Side-chain requirements of a minibinder against an aphid GSKIP domain-containing protein

The site on this GSKIP domain-containing protein from Aphididae poses a problem of mixed chemistry. Its helices and loops place aromatic and aliphatic side chains among charged and polar ones, so a binder must cover nonpolar surface without leaving polar groups cut off from water and unpaired. The binder here has 63 residues and presents two helices. All structures and outcomes below are computational predictions, and none comes from an assay.

Target sequence: MENPLDWYAEAKSVIDSEISLLNHISISSLVVSDGVYLNIETLENQKFCVLLNKQGFRVVAKAFDQDTNTSQFSYETHFALLSNISKSYSRRFNELVAVKLNEVAGSCKDTDN

Starting binder: SRIREIIAFLRDLVGPQLAVIEKRAAEGGKLSEADEALRQQLKRQLKAVEEMGAKLERKLAAQ

Co-folded model of the target and the binder:
Amino acid sequence: MENPLDWYAEAKSVIDSEISLLNHISISSLVVSDGVYLNIETLENQKFCVLLNKQGFRVVAKAFDQDTNTSQFSYETHFALLSNISKSYSRRFNELVAVKLNEVAGSCKDTDN
Amino acid sequence: SRIREIIAFLRDLVGPQLAVIEKRAAEGGKLSEADEALRQQLKRQLKAVEEMGAKLERKLAAQ
């Protein structure tokens, strides 16, 4: 059985992914014994509170710092969650991949000595 | 170094997402049209990353 610190570490990893392509993501002030709540605002300006626990990522409210148990569906990864709640997240993900691949291709072709 | 780091970053960004979707398809048996399109998109992206990584390693080995 994993302890609460493991959830905060996983939440921090998701948050530190600055490439998550969101307006906002942070740990919520809500507390639970076996998990962590996240506040997420998508680029569409949609706000969500998400519970991360052993079942995965579950939207629990369409507002920050609230659990109104709005959905019973859990996603295994933050990518699956975000792709389902934000159409622009998927588009921006594709743009990021393209930009990074172009950076690699440019560097491989640029031989300054 | 930097270029290798970018390739590794892309592998770690794309690969796990594709693996999750393919696992769901194998276990659940059905994907929506949107999820199937995402699966194919991730496959193409991962292929491009691996091809670029292979080109980089070949170029470095020739030096």

On the binder's first helix, I3, I6 and I7 rest against target V104, L10 against target V97, K100 and L101, and L13 against target F93 and L96. On the second, L38 and L42 meet target F79, while Q41 and Q45 hydrogen-bond to target N94. Each round edits the baseline, meaning the best design so far, and only an improvement replaces it. Residues belong to the binder unless assigned to the target.

Round 1. The modeled complex suggests that F9L with A48L loosens binding relative to the baseline. Beforehand, F9 lies against target K100 and A48 grazes target L101. The variant cannot be placed reliably, and the effects of losing a ring and enlarging the alanine remain entangled.

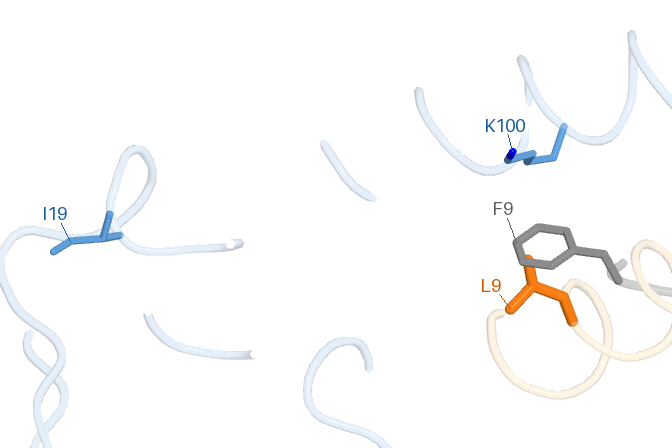
F9L near target I19 and K100, with the old side chain gray, the new one orange and target residues blue. In every panel, a dashed line is a polar contact in that particular model; the description keeps to bonds found in a majority of the models.

Round 2. Between I7F and the baseline, the predicted advantage in binding goes to the baseline. I7 sits against target V104, whereas the variant has no dependable pose. A broad aromatic ring may fit this spot less well than a branched aliphatic chain.

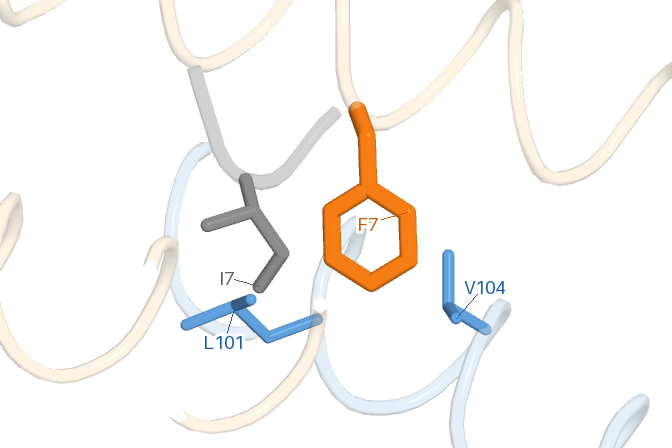
I7F beside target L101 and V104.

Round 3. Under Q41K, the interface is expected to weaken. The Q41 amide hydrogen-bonds to target N94 and can both donate and accept. Lysine only donates and brings a charge, a plausible mismatch, although its contacts are unresolved.

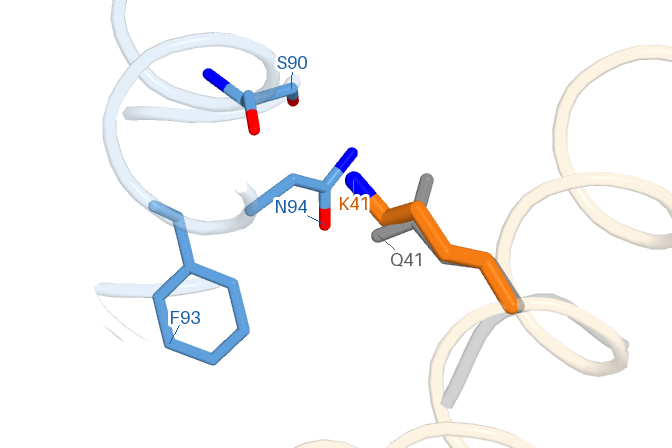
Q41K overlaid on the baseline pose, with target S90, F93 and N94.

Round 4. The variant with R24N and Q41T is predicted to bind far less strongly than the baseline. R24 originally skims target Y75, E76 and A80, and no trustworthy arrangement emerges afterward. Threonine may be too short to reach target N94, but removing the arginine could also contribute.

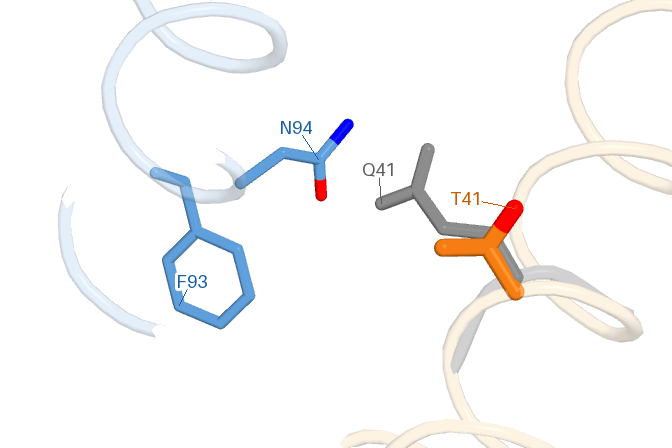
Q41T overlaid on the baseline pose, with target F93 and N94.

Round 5. With Q17H and Q45Y, the modeled binder engages the target less readily. Q17 leans on target F79, and Q45 touches target V97 while bonding to target N94. Rings may fit poorly where flexible amides lie, but the new geometry is uncertain and neither edit is tested alone.

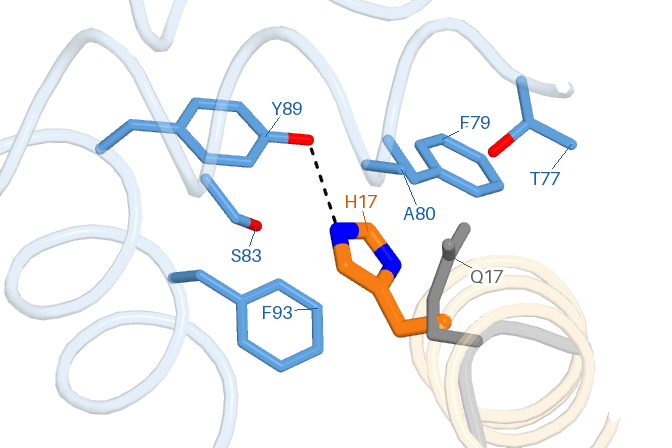
Q17H among target T77, F79, Y89 and F93.

Round 6. Computationally, the binder carrying I6Y and Q17V compares very unfavorably with the baseline. I6 normally contacts target K100 and V104, and the variant finds no clear placement. Valine, short and less suited to helices, might serve target F79 poorly, though the pairing prevents attribution.

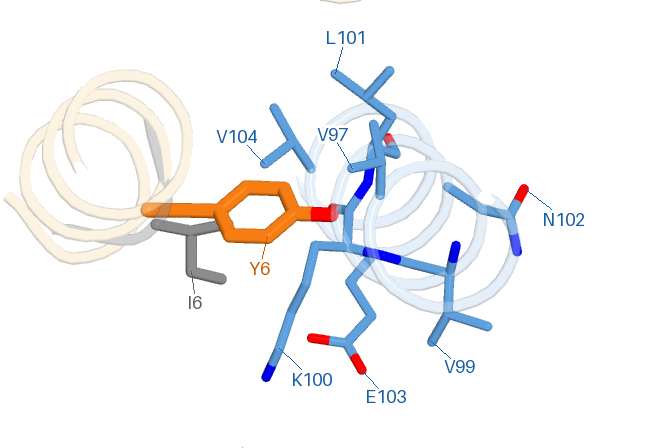
I6Y overlaid on the baseline pose, near target K100, E103 and V104.

Round 7. Modeling suggests that L10Q with K59D greatly loosens binding. The edits put an amide where leucine meets target V97, K100 and L101, and remove a hydrogen-bond donor to the backbone of target C108. Either could be costly, and no reliable new contacts are available to distinguish them.

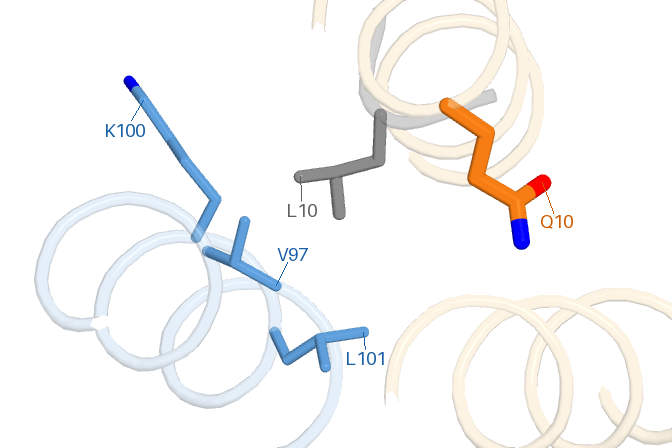
L10Q overlaid on the baseline pose, with target V97, K100 and L101.

Round 8. For I6M with R24A, predicted binding favors the baseline by a wide margin. Methionine reshapes the side chain facing target K100 and V104, while alanine removes a positive charge near target E76. The resulting pose is uncertain. Both replacements of R24 accompany large losses, hinting that its light contacts understate its role, but neither is isolated.

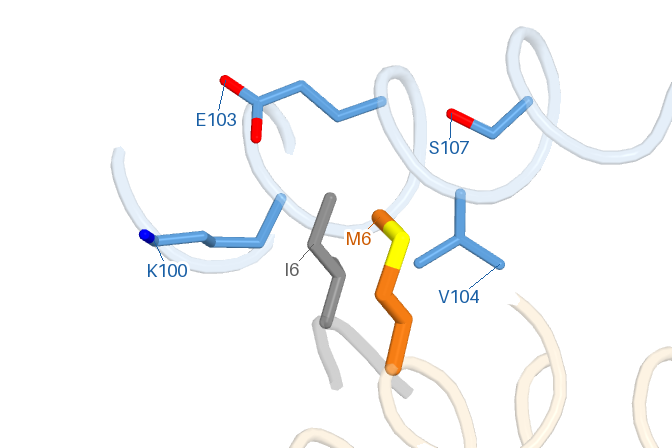
I6M beside target K100, E103, V104 and S107.

Round 9. Under Q17L and Q45D, the computed interface is about as strong as before, and the baseline stays. L17 retains target F79 and adds target T77, while D45 keeps target V97 but loses the bond to target N94. Elsewhere, R24 settles against target E76 and M52 against target L101. Added packing may offset the lost bond.

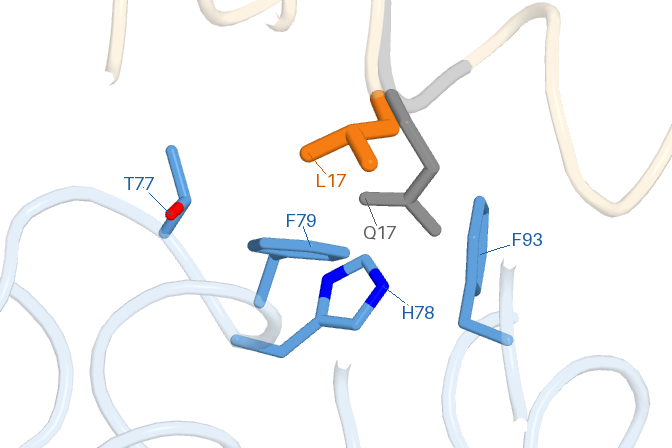
Q17L with target T77, H78, F79 and F93, the baseline overlaid on the new pose.

Round 10. The L13Q variant is expected to bind much less strongly than the baseline. L13 covers target F93 and L96, and its replacement leaves no well-defined complex. These nonpolar side chains probably offer an amide little compensation for the water it must shed.

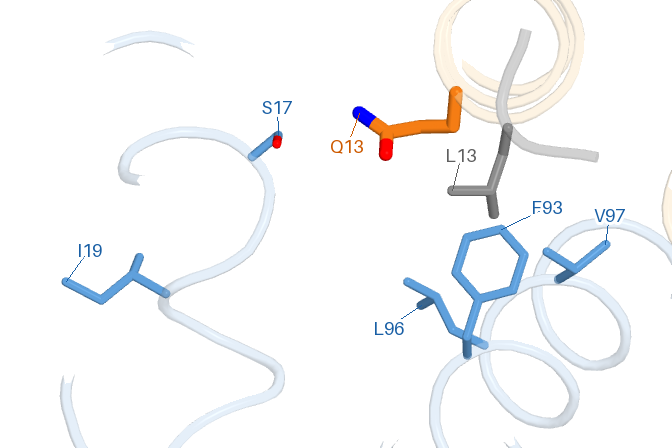
L13Q near target F93, L96 and V97.

Round 11. Given L13W, the binder is predicted to engage far less readily. Tryptophan remains hydrophobic, yet no dependable pose replaces the leucine's fit against target F93 and L96. Together with round 10, this suggests that both size and polarity matter here.

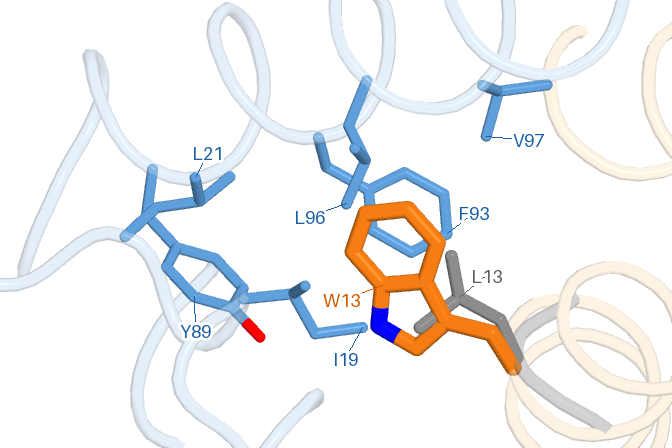
L13W overlaid on the baseline pose, near target Y89, F93 and L96.

Round 12. Computationally, the binder carrying D35S compares favorably with the baseline and replaces it. D35 has no lasting contact, whereas S35 hydrogen-bonds to target E76, and Q17 gains contact with target H78. Exchanging a carboxylate for a hydroxyl probably relieves repulsion from the glutamate while giving it a donor.

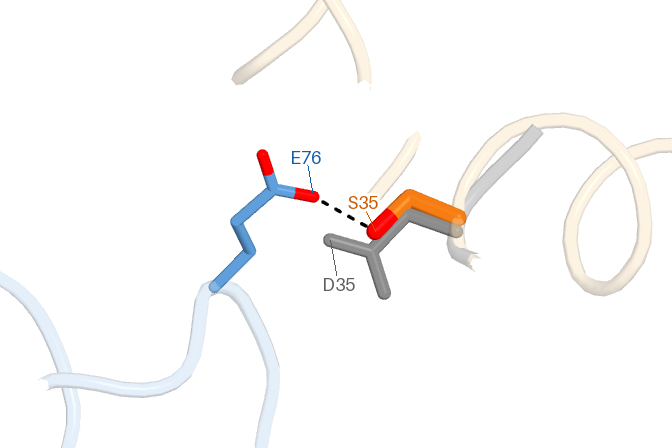
D35S with target E76, the earlier binder overlaid on the new pose.

Round 13. The modeled complex suggests that F9Y leaves binding about level with the new baseline, so it is not kept. Here F9 touches target L96 and K100, while Y9 retains only the latter. Added contacts of L42 with target F79 and K59 with target C108 bring no net benefit.

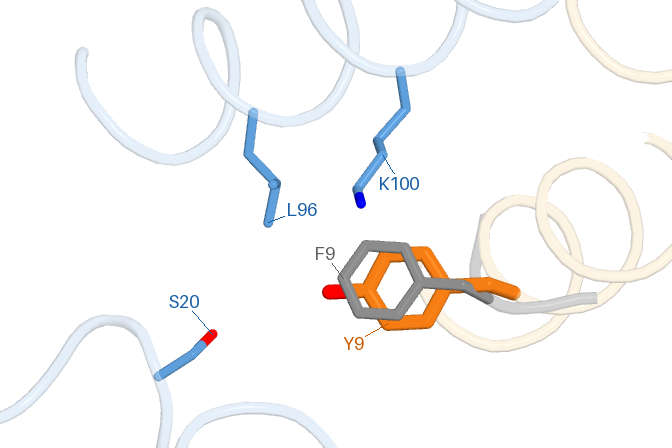
F9Y beside target S20, L96 and K100.

Round 14. Set against the baseline, I6Y with P16L gives a near tie in predicted binding and is not retained. Y6 keeps target K100 and V104 and adds target E103. L16 brushes target S13 and S17, where proline has no regular partner, and F9 loses target K100. Tyrosine is thus tolerated here, casting some suspicion on Q17V in round 6.

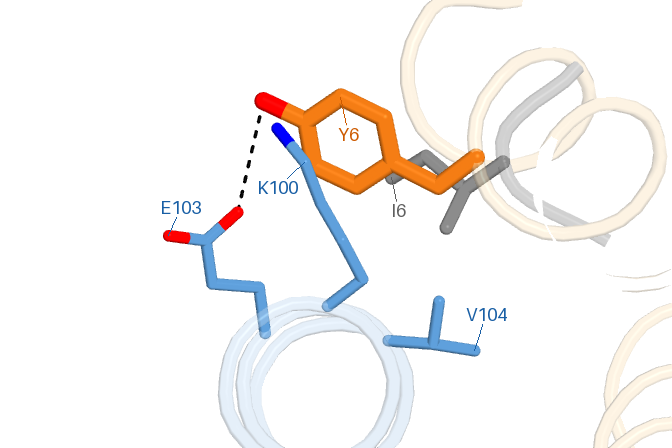
I6Y beside target K100, E103 and V104.

Round 15. Under F9G, the interface is expected to become neither appreciably stronger nor weaker, and F9 stays. Glycine gives up target L96 and K100, while L42 picks up target F79. The ring appears dispensable in this baseline, so a visible contact need not be an important one.

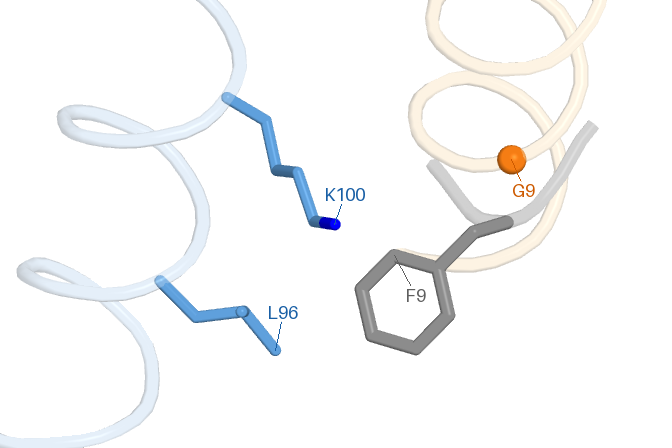
F9G beside target L96 and K100.

Round 16. The V14Y variant is computed to bind far less strongly than the baseline. V14 only grazes target F93 and V97, and the tyrosine variant cannot be positioned with confidence. Crowding is a likely cause, since light contact does not guarantee room for a ring.

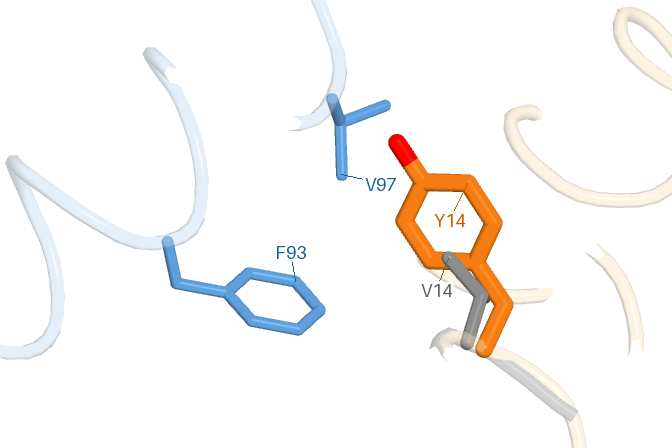
V14Y overlaid on the baseline pose, with target F93 and V97.

Round 17. With F9L and L31R, the modeled binder engages much less readily. F9 starts against target L96 and K100, and loop residue L31 just reaches target E76. The variant's contacts are undetermined. Tolerance of tyrosine and glycine at position 9 points toward L31R, but F9L also accompanies the loss in round 1, and the contacts do not explain the result.

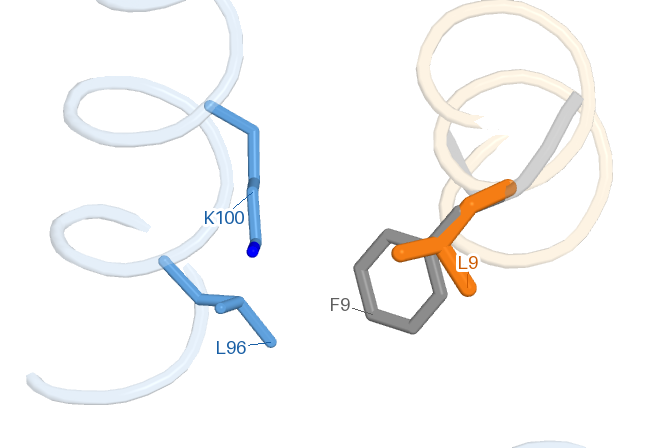
F9L overlaid on the baseline pose, with target L96 and K100.

Round 18. Computationally, the binder carrying Q17R compares very favorably with the baseline, and the edit joins D35S. Beforehand, Q17 hydrogen-bonds to target E18, H78 and Y89 and lies against target H78, F79 and F93. R17 keeps both phenylalanine contacts, forms a salt bridge with target E18 and bonds to the backbone of target S17. L38 also gains target S83, and L42 target F79. Arginine probably suits this position because its long chain passes the rings and delivers a positive charge to the glutamate.

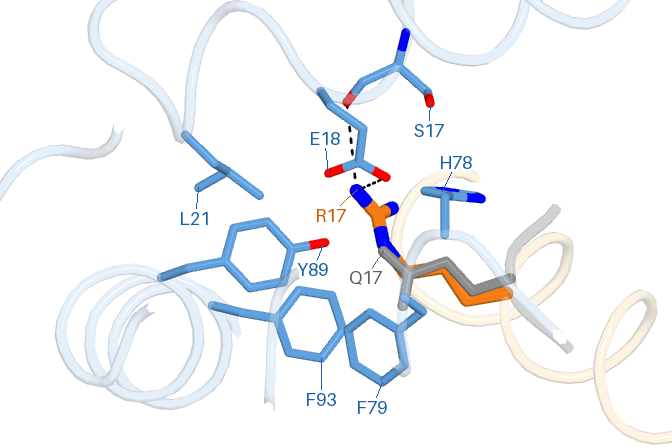
Q17R among target S17, E18, H78, F79 and F93.

Round 19. The modeled complex suggests that G28R with A34Q tightens binding, and both enter the baseline. Neither original residue has a persistent contact. R28 now hydrogen-bonds to the backbone of target Q55 and lies against target E76, while Q34 rests on target A80 and bonds to its backbone. R24 also gains target T77. Longer polar side chains seem to extend the interface, though their separate contributions are unknown.

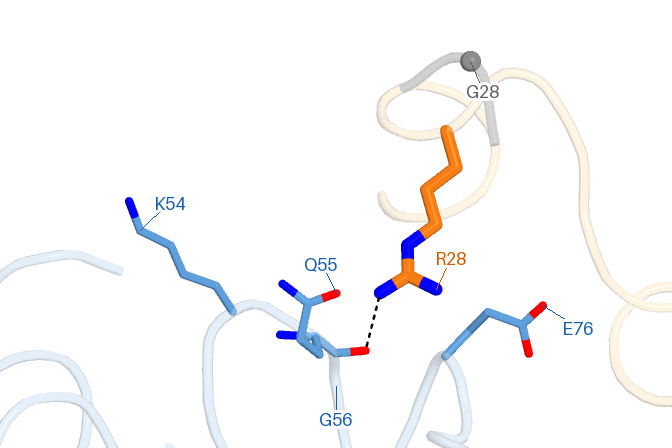
G28R beside target K54, Q55, G56 and E76.

The best design overall carries Q17R, G28R, A34Q and D35S. It is predicted to bind far better than the starting binder, with a confidently modeled interface.

Final binder: SRIREIIAFLRDLVGPRLAVIEKRAAERGKLSEQSEALRQQLKRQLKAVEEMGAKLERKLAAQ

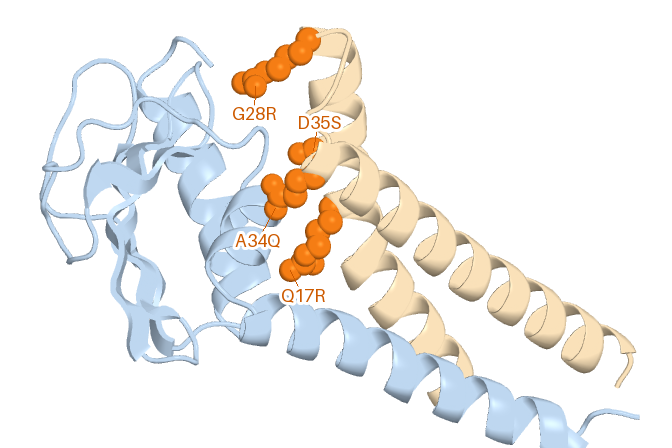
The final complex, with the target pale blue, the binder pale orange and side chains that differ from the start as orange spheres.

The predictions favor an aliphatic face along the target helix spanning F93 to S107, supplied by binder I3, I6, I7, L10, L13, V49 and M52, with L38 and L42 covering target F79. Leucine is preferred at position 13, and glutamine at 41 opposite target N94. Positions 6 and 9 tolerate some substitutions without a net gain.

Around this face, the predictions favor complementary polar groups. The clearest are R17, paired with target E18, and a small neutral donor at 35 facing target E76. R28 and Q34, supported only as a pair, reach the target backbone, and R24 forms a salt bridge with target E10 in the final model. The predictions argue against large rings at 7, 13 and 14, an amide at 13 and possibly 10, lysine at 41, and a negative charge at 35.